# Minibinder variants against a streptococcal DUF5085 protein

A phenylalanine on a helix, flanked by tyrosine and glutamate side chains, is the landmark of this site on the target, a DUF5085 family protein from Streptococcus. The site also takes in several strands and their loops. The binder is a 75-residue miniprotein with three helices and two strands.

Target sequence: MIEKAIIKQTHLVKKTVRIEADQLPALFEYTEYLPFEFGIYKDGPTFFEITPSQYQEEKQTYDVYIPINTEVASTDDFTYVPSLEIKGVRKRVPFEEELDEHLNSMKDYMREEGLAIPDKLFLIITPVYGQLFADIIIPEEN

Starting binder: MKILSDAFVEEGAEKIRNDPNMSEAQKEDWIRRLRKFAAVQNIQQPEVILEPAGPYFLVTYKKSITPEEIEKLRQ

Computed backbone of the complex, before any changes:
């Protein structure tokens, strides 16, 4: 089901990486582990911010937001983000499904609603009883 | 499915075993803490809460770990 949504999260660390697409599984596992390395705890699912227009490049830039349990100082490795708010259109899908079809249906919904479609989306990956789901969020432009 | 696989956890444990700056007692303690962290992470089921707000839903993702669980990991 496609729905208009506002997502709010407090206390995150942001890390920007530029990697090939086949490195995404390793990145996902690392974001779940990273809080243990620094003696802090994860306080929600990881948000992956993606710029779709980069599809043609060998490496793609991912902004990774990791919710944490406390405020921390920014470092050379990551930036502390006090809060993140995403207003847009949301669809939950099984992680294994091809995203192109879902993205097209979400874009059609946004066009019907008169919303501009930015060169940006977020993915939030959550496990539910042994199956991974992806929440696709296309932020609306003002 | 496990968020942190057994193979990934054992890779972390091997890094601890190979740390030249830790005593054997420290290594044993940190490996125990790592396994406890992974166990807590793997049993949590994130809850999504949807609340109507005009034409939108407010979407909240519930915490993966509680402050109480965090404290238990430090002991």
């Amino acid at each position: 089901m496609i729905e208009k949504a506002i997502i709010k999260q407090t206390h995150l660390v942001k890390k920007t990486v530029r990697i090939e697409a086949d490195q995404l599984p390793a990145l996902f596992e690392y974001t779940e582990y990273l809080p243990f390395e620094f003696g802090i705890y994860k306080d929600g699912p990881t948000f992956f911010e993606i710029t779709p227009s980069q599809y043609q490049e060998e490496k793609q830039t991912y902004d990774v937001y990791i919710p944490i349990n406390t405020e921390v100082a920014s470092t050379d490795d990551f930036t502390y983000v006090p809060s993140l708010e995403i207003k847009g259109v949301r669809k939950r899908v099984p992680f294994e499904e091809e995203l192109d079809e879902h993205l097209n249906s979400m874009k059609d919904y946004m066009r019907e609603e008169g919303l501009a479609i930015p060169d940006k989306l977020f993915l939030i990956i959550t496990p539910v009883y042994g199956q991974l789901f992806a929440d696709i969020i296309i932020p609306e432009e003002n | 499915m496990k968020i942190l696989s057994d193979a990934f956890v054992e890779e972390g444990a091997e890094k601890i075993r190979n740390d030249p700056n830790m005593s054997e007692a420290q290594k044993e303690d940190w490996i125990r803490r790592l396994r406890k962290f992974a166990a807590v992470q793997n049993i949590q089921q994130p809850e999504v809460i949807l609340e109507p707000a005009g034409p939108y839903f407010l979407v909240t993702y519930k915490k993966s770990i509680t402050p109480e669980e965090i404290e238990k990991l430090r002991q």

All structures and outcomes here are computed, and none has been tested by experiment. Each step mutates the parent sequence, meaning the best binder so far, and is compared with it. Mutations carry forward only where stated.

## Step 1

The binder takes proline in place of Tyr56 and tyrosine in place of Leu58, both on its second strand. Tyr56 lies against target Lys4, Ala5, Ile6 and Lys87 and hydrogen-bonds to target Glu140, while Leu58 touches target Ile6.

With these mutations, the binder is expected to bind far less tightly. No reliable pose emerges. Proline may disrupt the strand, though either mutation could be responsible.

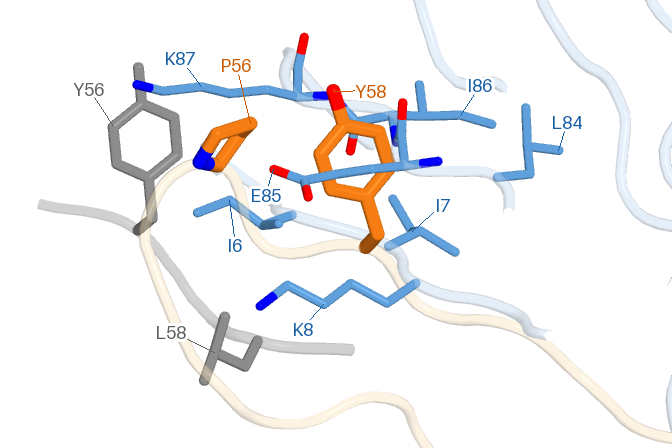
Proline in place of Tyr56 and tyrosine in place of Leu58, laid onto the parent's pose, with old side chains gray, new ones orange and target residues, including Ile6 and Lys87, blue. These views use one predicted model apiece and draw its polar contacts as dashes; a bond that most other predictions lack is treated as absent in the text.

## Step 2

Lysine goes in place of Gly12, a first-helix residue that grazes target Tyr33. Tyrosine goes in place of Pro46, a first-strand residue resting on target Pro127.

With both present, predicted binding is far better, and this becomes the parent sequence. Binder Lys12 leans on target Tyr33. Binder Tyr46 covers target Gly44, Pro45, Thr126 and Pro127, hydrogen-bonds to the Gly44 backbone and pairs its own backbone with that of Pro127. Unlike proline, tyrosine has a backbone NH to donate, which probably helps, although neither mutation is tested alone.

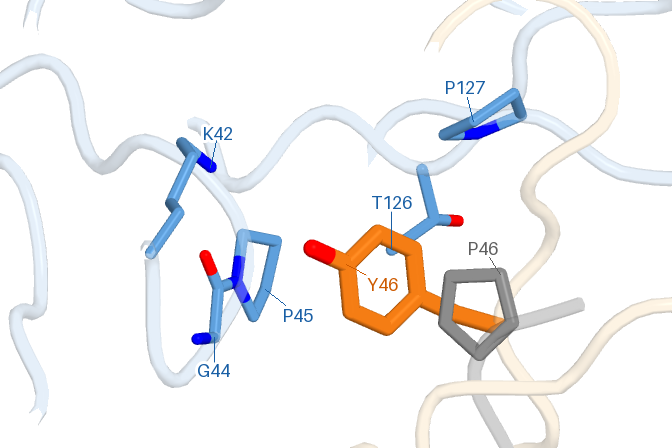
Tyrosine in place of Pro46, with target Gly44, Pro45, Thr126 and Pro127.

## Step 3

The mutation is lysine in place of Trp30, which sits on the binder's second helix against target Phe36.

Introduce it and the prediction is an improvement in binding, so Lys30 joins the parent sequence. It still lies on target Phe36, presumably through its hydrocarbon stem. Binder Phe8 gains target Tyr30, while binder Arg33 loosens from target Phe36. These shifts do not clearly explain the gain.

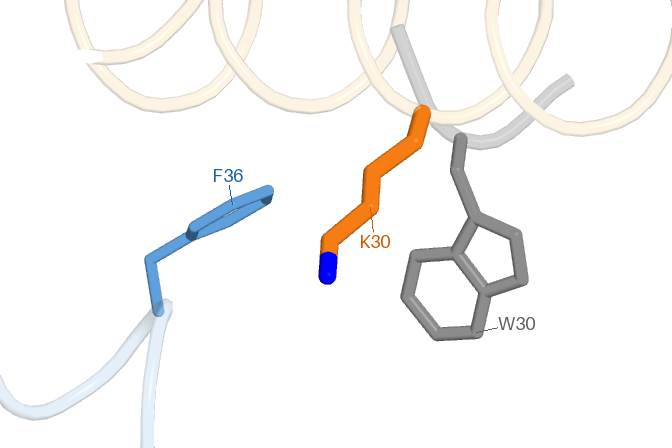
Lysine in place of Trp30, with target Phe36.

## Step 4

This step puts histidine in place of Phe8, which meets target Glu29, Tyr30 and Tyr33 from the first helix, and lysine in place of Tyr56, which lies among target Lys4, Ile6 and Lys87.

With this pair, much weaker binding is expected. The complex cannot be placed with confidence. Histidine offers less nonpolar surface, and lysine brings positive charge near target lysines, so both are suspects.

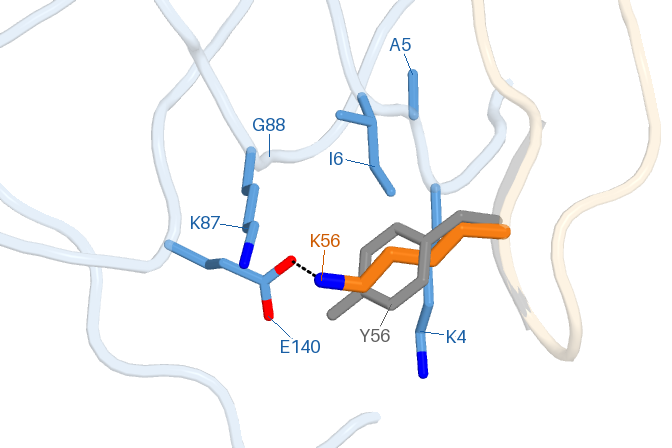
Lysine in place of Tyr56, with target Lys4, Ile6, Lys87 and Glu140.

## Step 5

The binder receives threonine in place of Phe37, a second-helix contact for target Pro35 and Phe36, and glutamate in place of Leu58, which touches target Ile6.

So changed, it binds worse in the prediction. Binder Thr37 keeps only target Phe36, and binder Glu58 forms a salt bridge with target Lys8 but leaves Ile6. The charge pair apparently fails to repay the lost nonpolar packing.

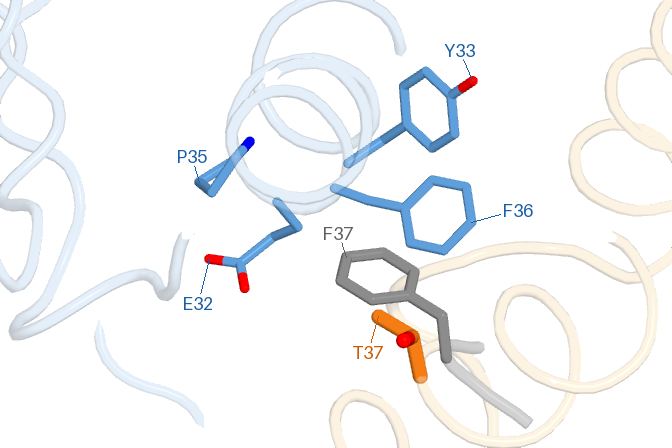
Threonine in place of Phe37, with target Pro35 and Phe36.

## Step 6

Valine goes in place of Leu4, which reaches target Glu29, Glu32 and Tyr33 from the binder's opening loop. Arginine goes in place of Leu58, beside target Ile6.

Make both mutations and the result is a decline in predicted binding. Val4 only skims the target glutamates, and Arg58 hardly meets target Ile6. Looser packing at either position could account for it.

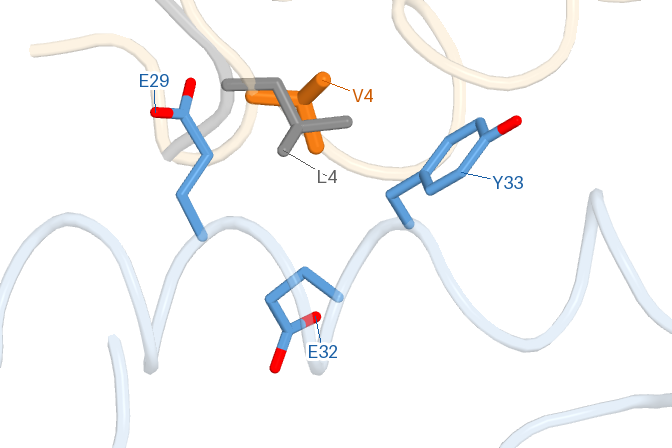
Valine in place of Leu4, with target Glu29, Glu32 and Tyr33.

## Step 7

The binder's third helix takes threonine in place of Ile70, which has no lasting target contact in the parent sequence.

With threonine, the binder is expected to bind about as tightly. Thr70 also stays clear of the target, which probably explains why its polarity matters little.

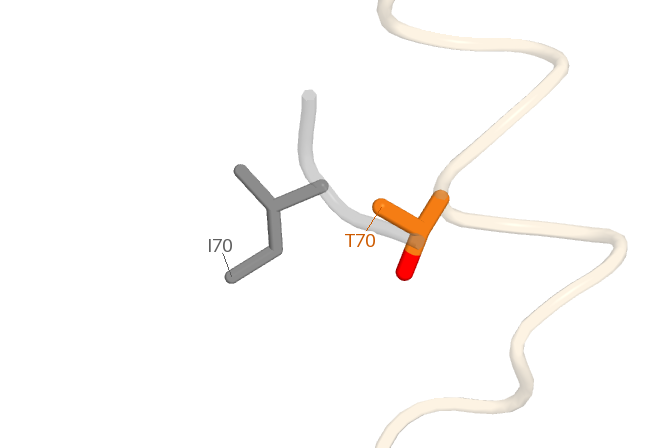
Threonine in place of Ile70, with no target residue near enough to draw.

## Step 8

The mutations are alanine in place of Lys30, which rests on target Phe36, and asparagine in place of Tyr46, which spans target Gly44, Pro45, Thr126 and Pro127.

With these installed, modelled binding is far worse. Ala30 scarcely reaches target Phe36. Asn46 keeps the backbone bond to target Pro127 and contact with Thr126 but loses the rest. Backbone pairing alone seems insufficient, though the two shortened side chains may share the blame.

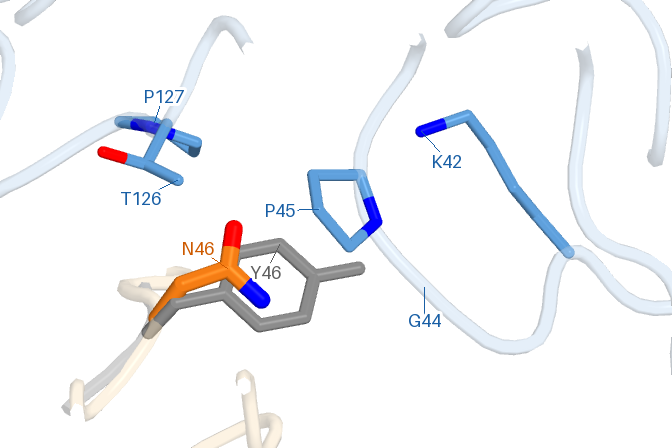
Asparagine in place of Tyr46, with target Gly44, Pro45, Thr126 and Pro127.

## Step 9

Tyrosine goes in place of Leu50, a first-strand residue that brushes target Glu3 and Arg90. Tryptophan goes in place of Tyr56, the hydrogen-bond partner of target Glu140.

Introduce the pair and there is no real shift in predicted binding. Tyr50 settles against both target residues and hydrogen-bonds to Arg90. Trp56 keeps most of the old packing, exchanging target Glu140 for Gly88. Another aromatic ring appears acceptable here, although opposing effects could cancel.

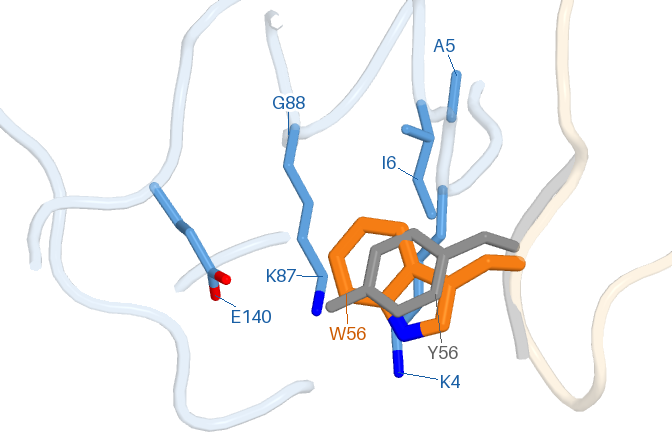
Tryptophan in place of Tyr56, with target Lys4, Ile6, Lys87 and Gly88.

## Step 10

The binder takes leucine in place of Met1, which touches target Leu132, and methionine in place of Gln41, a second-helix residue that hydrogen-bonds to the side chain and backbone of target Glu32.

With these mutations, it is expected to bind less tightly. Leu1 keeps target Leu132 and adds Gly130, while Met41 merely rests against target Glu32. Losing the amide's hydrogen bonds is the likelier cause.

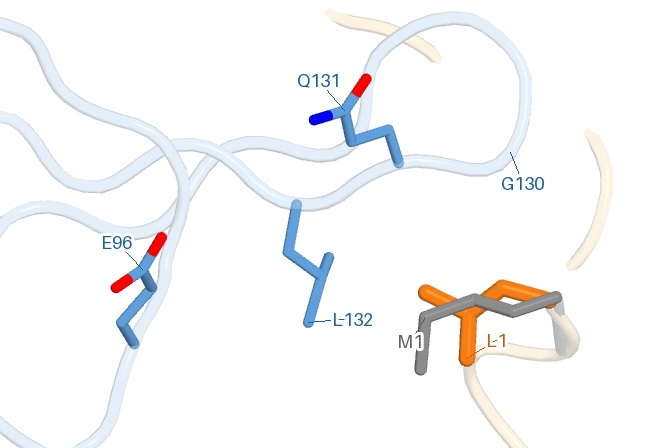
Leucine in place of Met1, with target Gly130 and Leu132.

## Step 11

The second strand receives leucine in place of Val59, which pairs its backbone with target Ile6 and contacts target Ile7 and Arg90.

With leucine there, computed binding is about the same. Leu59 keeps these contacts, though binder Leu58 and Tyr61 lose some packing. The preserved backbone pairing may matter more than exact side-chain shape.

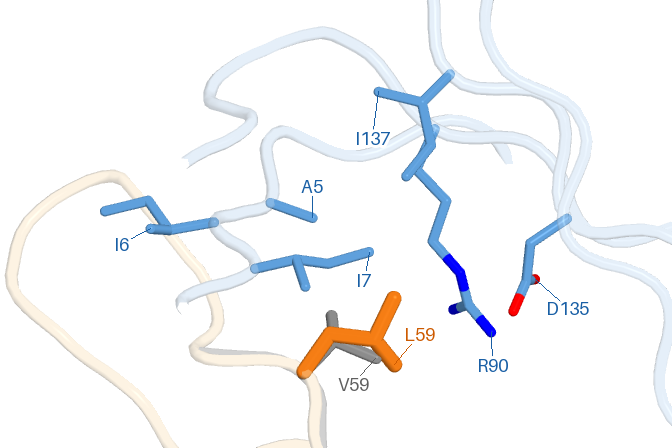
Leucine in place of Val59, with target Ile6, Ile7 and Arg90.

## Step 12

This step puts isoleucine in place of Met1, next to target Leu132, and arginine in place of Phe8, which lies on target Glu29, Tyr30 and Tyr33.

Make both changes and predicted binding falls steeply. Ile1 touches target Gly130 and Leu132. Arg8 forms a salt bridge with target Glu29 but leaves both tyrosines, and binder Ile3, Leu4 and Ser5 lose contacts. The missing ring probably unsettles the opening loop, though its effect is not isolated.

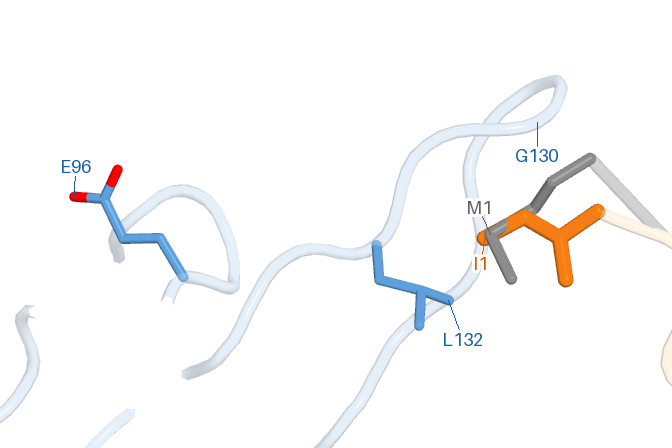
Isoleucine in place of Met1, with target Gly130 and Leu132.

## Step 13

Aspartate goes in place of Gln45, a loop residue that touches target Tyr129 and hydrogen-bonds to its backbone. Phenylalanine goes in place of Tyr56, which bonds to target Glu140.

With both, the binder is expected to bind roughly as tightly. Asp45 retains the bond and now leans on target Val128. Phe56 preserves the ring's packing without the hydrogen bond, suggesting that the hydroxyl is dispensable.

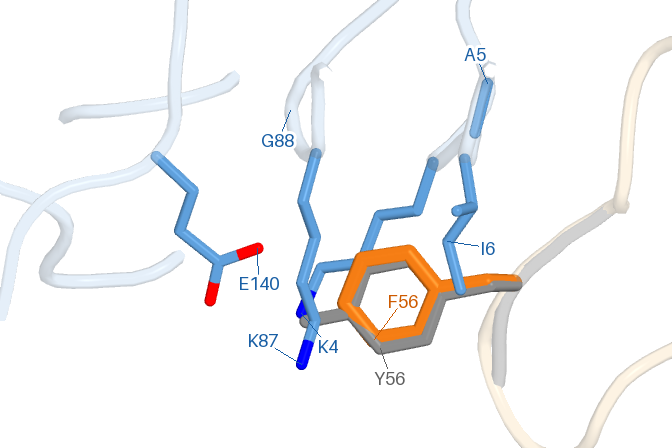
Phenylalanine in place of Tyr56, with target Lys4, Ile6, Lys87 and Glu140.

## Step 14

The second helix takes arginine in place of Leu34, which contacts target Tyr33 and Phe36, and asparagine in place of Phe37, which contacts target Pro35 and Phe36.

Carrying both, the binder is predicted to bind far worse. Arg34 moves to target Glu37, Asn37 keeps only target Phe36, and binder Lys30 loses that ring. Polar side chains at these two positions likely cover the aromatic patch poorly.

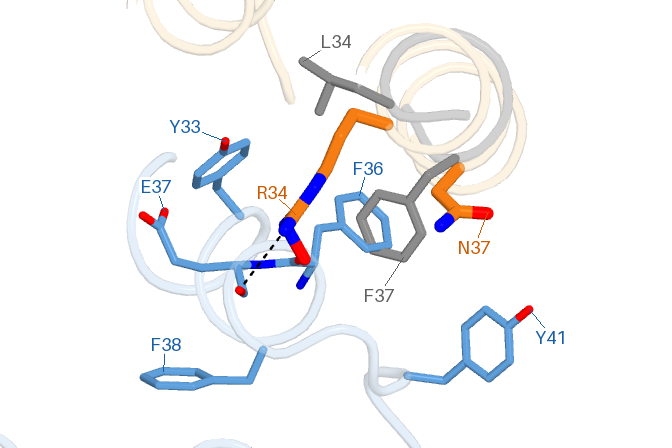
Arginine in place of Leu34 and asparagine in place of Phe37, with the old binder laid onto the new pose beside target Tyr33, Phe36 and Glu37.

## Step 15

The mutations are methionine in place of Gln45, which bonds to the backbone of target Tyr129, and tyrosine in place of Leu50, which lightly touches target Glu3 and Arg90.

Introduce them and modelled binding hardly shifts. Met45 lies on target Tyr129 without the bond, while Tyr50 again bonds to target Arg90. Either these bonds contribute little or the loss and gain balance.

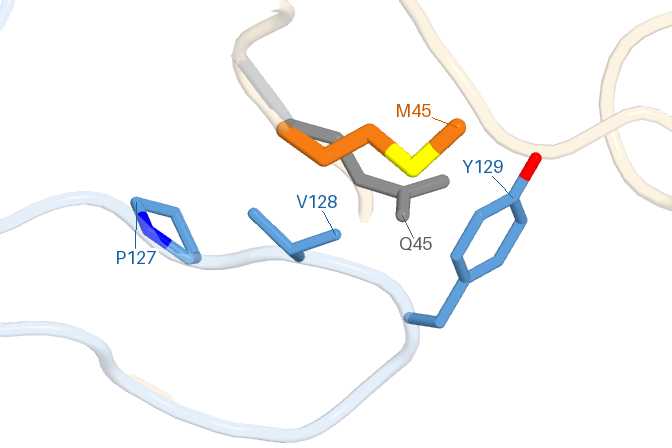
Methionine in place of Gln45, with target Pro127, Val128 and Tyr129.

## Step 16

The second helix receives isoleucine in place of Arg33, which grazes target Phe36, and tryptophan in place of Leu34, which sits against target Tyr33 and Phe36.

With this pair, weaker binding is expected. Both positions keep their partners, but binder Leu4, Phe37 and Gln41 lose contacts with the target helix. The bulky indole may wedge the surfaces apart.

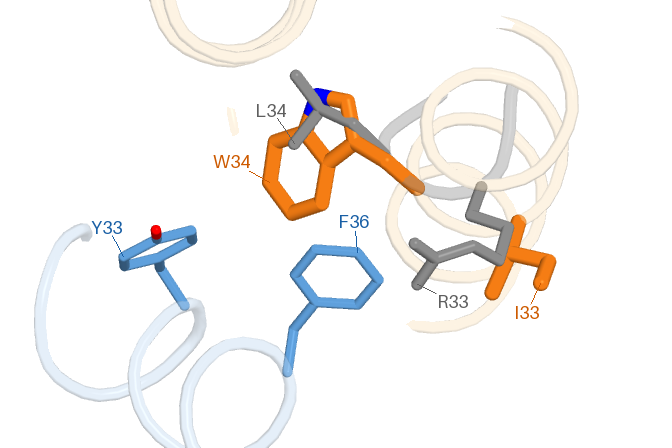
Tryptophan in place of Leu34 and isoleucine in place of Arg33, with target Tyr33 and Phe36.

## Step 17

Proline goes in place of Leu34, against target Tyr33 and Phe36. Aspartate goes in place of Lys63, a second-strand residue that hydrogen-bonds to target Tyr41 and the Lys42 backbone and touches target Asp43.

With both present, predicted binding is worse. Pro34 keeps both rings, but binder Lys30 and Phe37 lose contacts, and Asp63 finds no steady partner. Proline may distort the helix, and target Asp43 may repel the new aspartate.

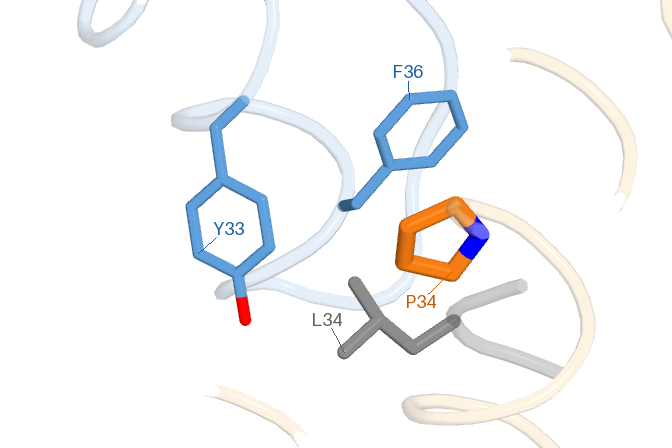
Proline in place of Leu34, with the old binder laid onto the new pose beside target Tyr33 and Phe36.

## Step 18

The second strand takes isoleucine in place of Phe57, which touches target Glu3 and pairs its backbone with target Lys4 and Ile6.

Make this mutation and computed binding stays about level. Ile57 keeps those interactions and adds target Ala5. The position seems to work mainly through its backbone, and isoleucine suits a strand.

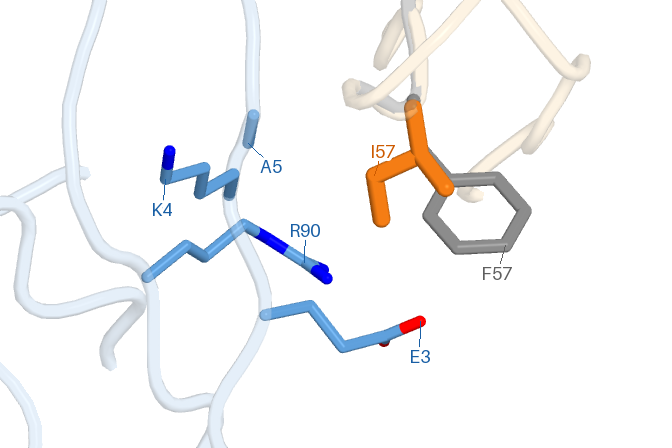
Isoleucine in place of Phe57, with target Glu3, Lys4 and Ala5.

## Step 19

This step puts tyrosine in place of Phe37, which rests on target Pro35 and Phe36, and isoleucine in place of Arg74, a third-helix residue without a steady target contact.

With these mutations, the binder is expected to bind more tightly, and both are kept. Tyr37 stays on target Phe36 and hydrogen-bonds to the backbone of target Glu32, a bond that binder Gln41 gives up. Ile74 only brushes target Tyr41, while binder Lys63 gains a salt bridge to target Asp43 and binder Pro67 settles against that aspartate. The new hydroxyl, a better-seated third helix or both may be responsible.

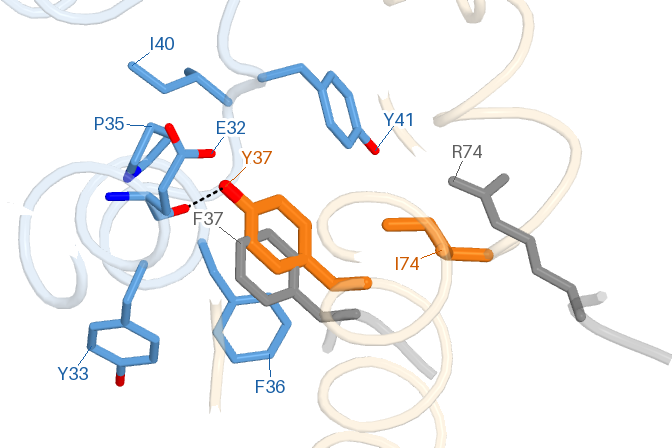
Tyrosine in place of Phe37 and isoleucine in place of Arg74, with target Glu32, Phe36 and Tyr41.

## The resulting binder and what the target favors

The best design comes from step 19 and carries Lys12, Lys30, Tyr37, Tyr46 and Ile74. It is predicted to bind far better than the starting binder, and its interface is modelled with confidence.

Final binder: MKILSDAFVEEKAEKIRNDPNMSEAQKEDKIRRLRKYAAVQNIQQYEVILEPAGPYFLVTYKKSITPEEIEKLIQ

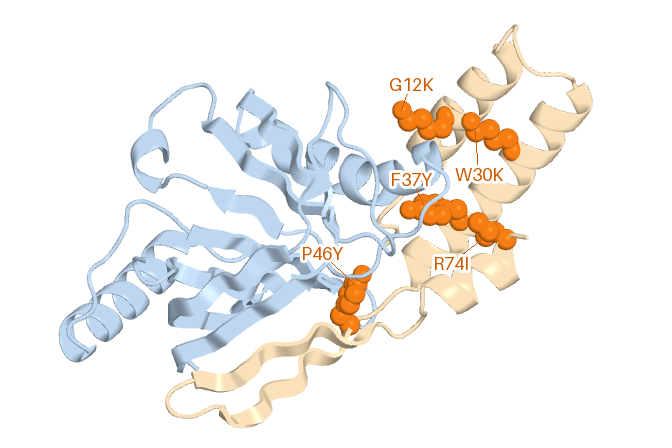
The whole final complex, with the target pale blue, the binder pale orange and side chains that differ from the start as orange spheres.

The predictions favor nonpolar cover for target Tyr33 and Phe36, supplied by binder Leu4, Phe8, Leu34 and an aromatic ring at position 37. Around that patch, they prefer lysine to tryptophan at binder position 30 and appear to reward hydrogen bonds from binder Tyr37 and Gln41 to target Glu32.

Along the binder's strands, they favor Tyr46 beside target Pro127, an aromatic ring at position 56, leucine at 58, and backbone pairing from 57 and 59, where other hydrophobic side chains are tolerated. Binder Lys63 complements target Asp43. Binder Tyr61 makes broad contact but is never varied, while positions 45, 50 and 70 appear permissive.

The predictions disfavor proline in the contacting helix or strand, replacing interface rings with small or polar side chains at binder positions 8, 37, 46 and 56, extra bulk at 34, and trading nonpolar packing for a salt bridge. Most of these preferences rest on paired mutations, so each position's share remains an inference.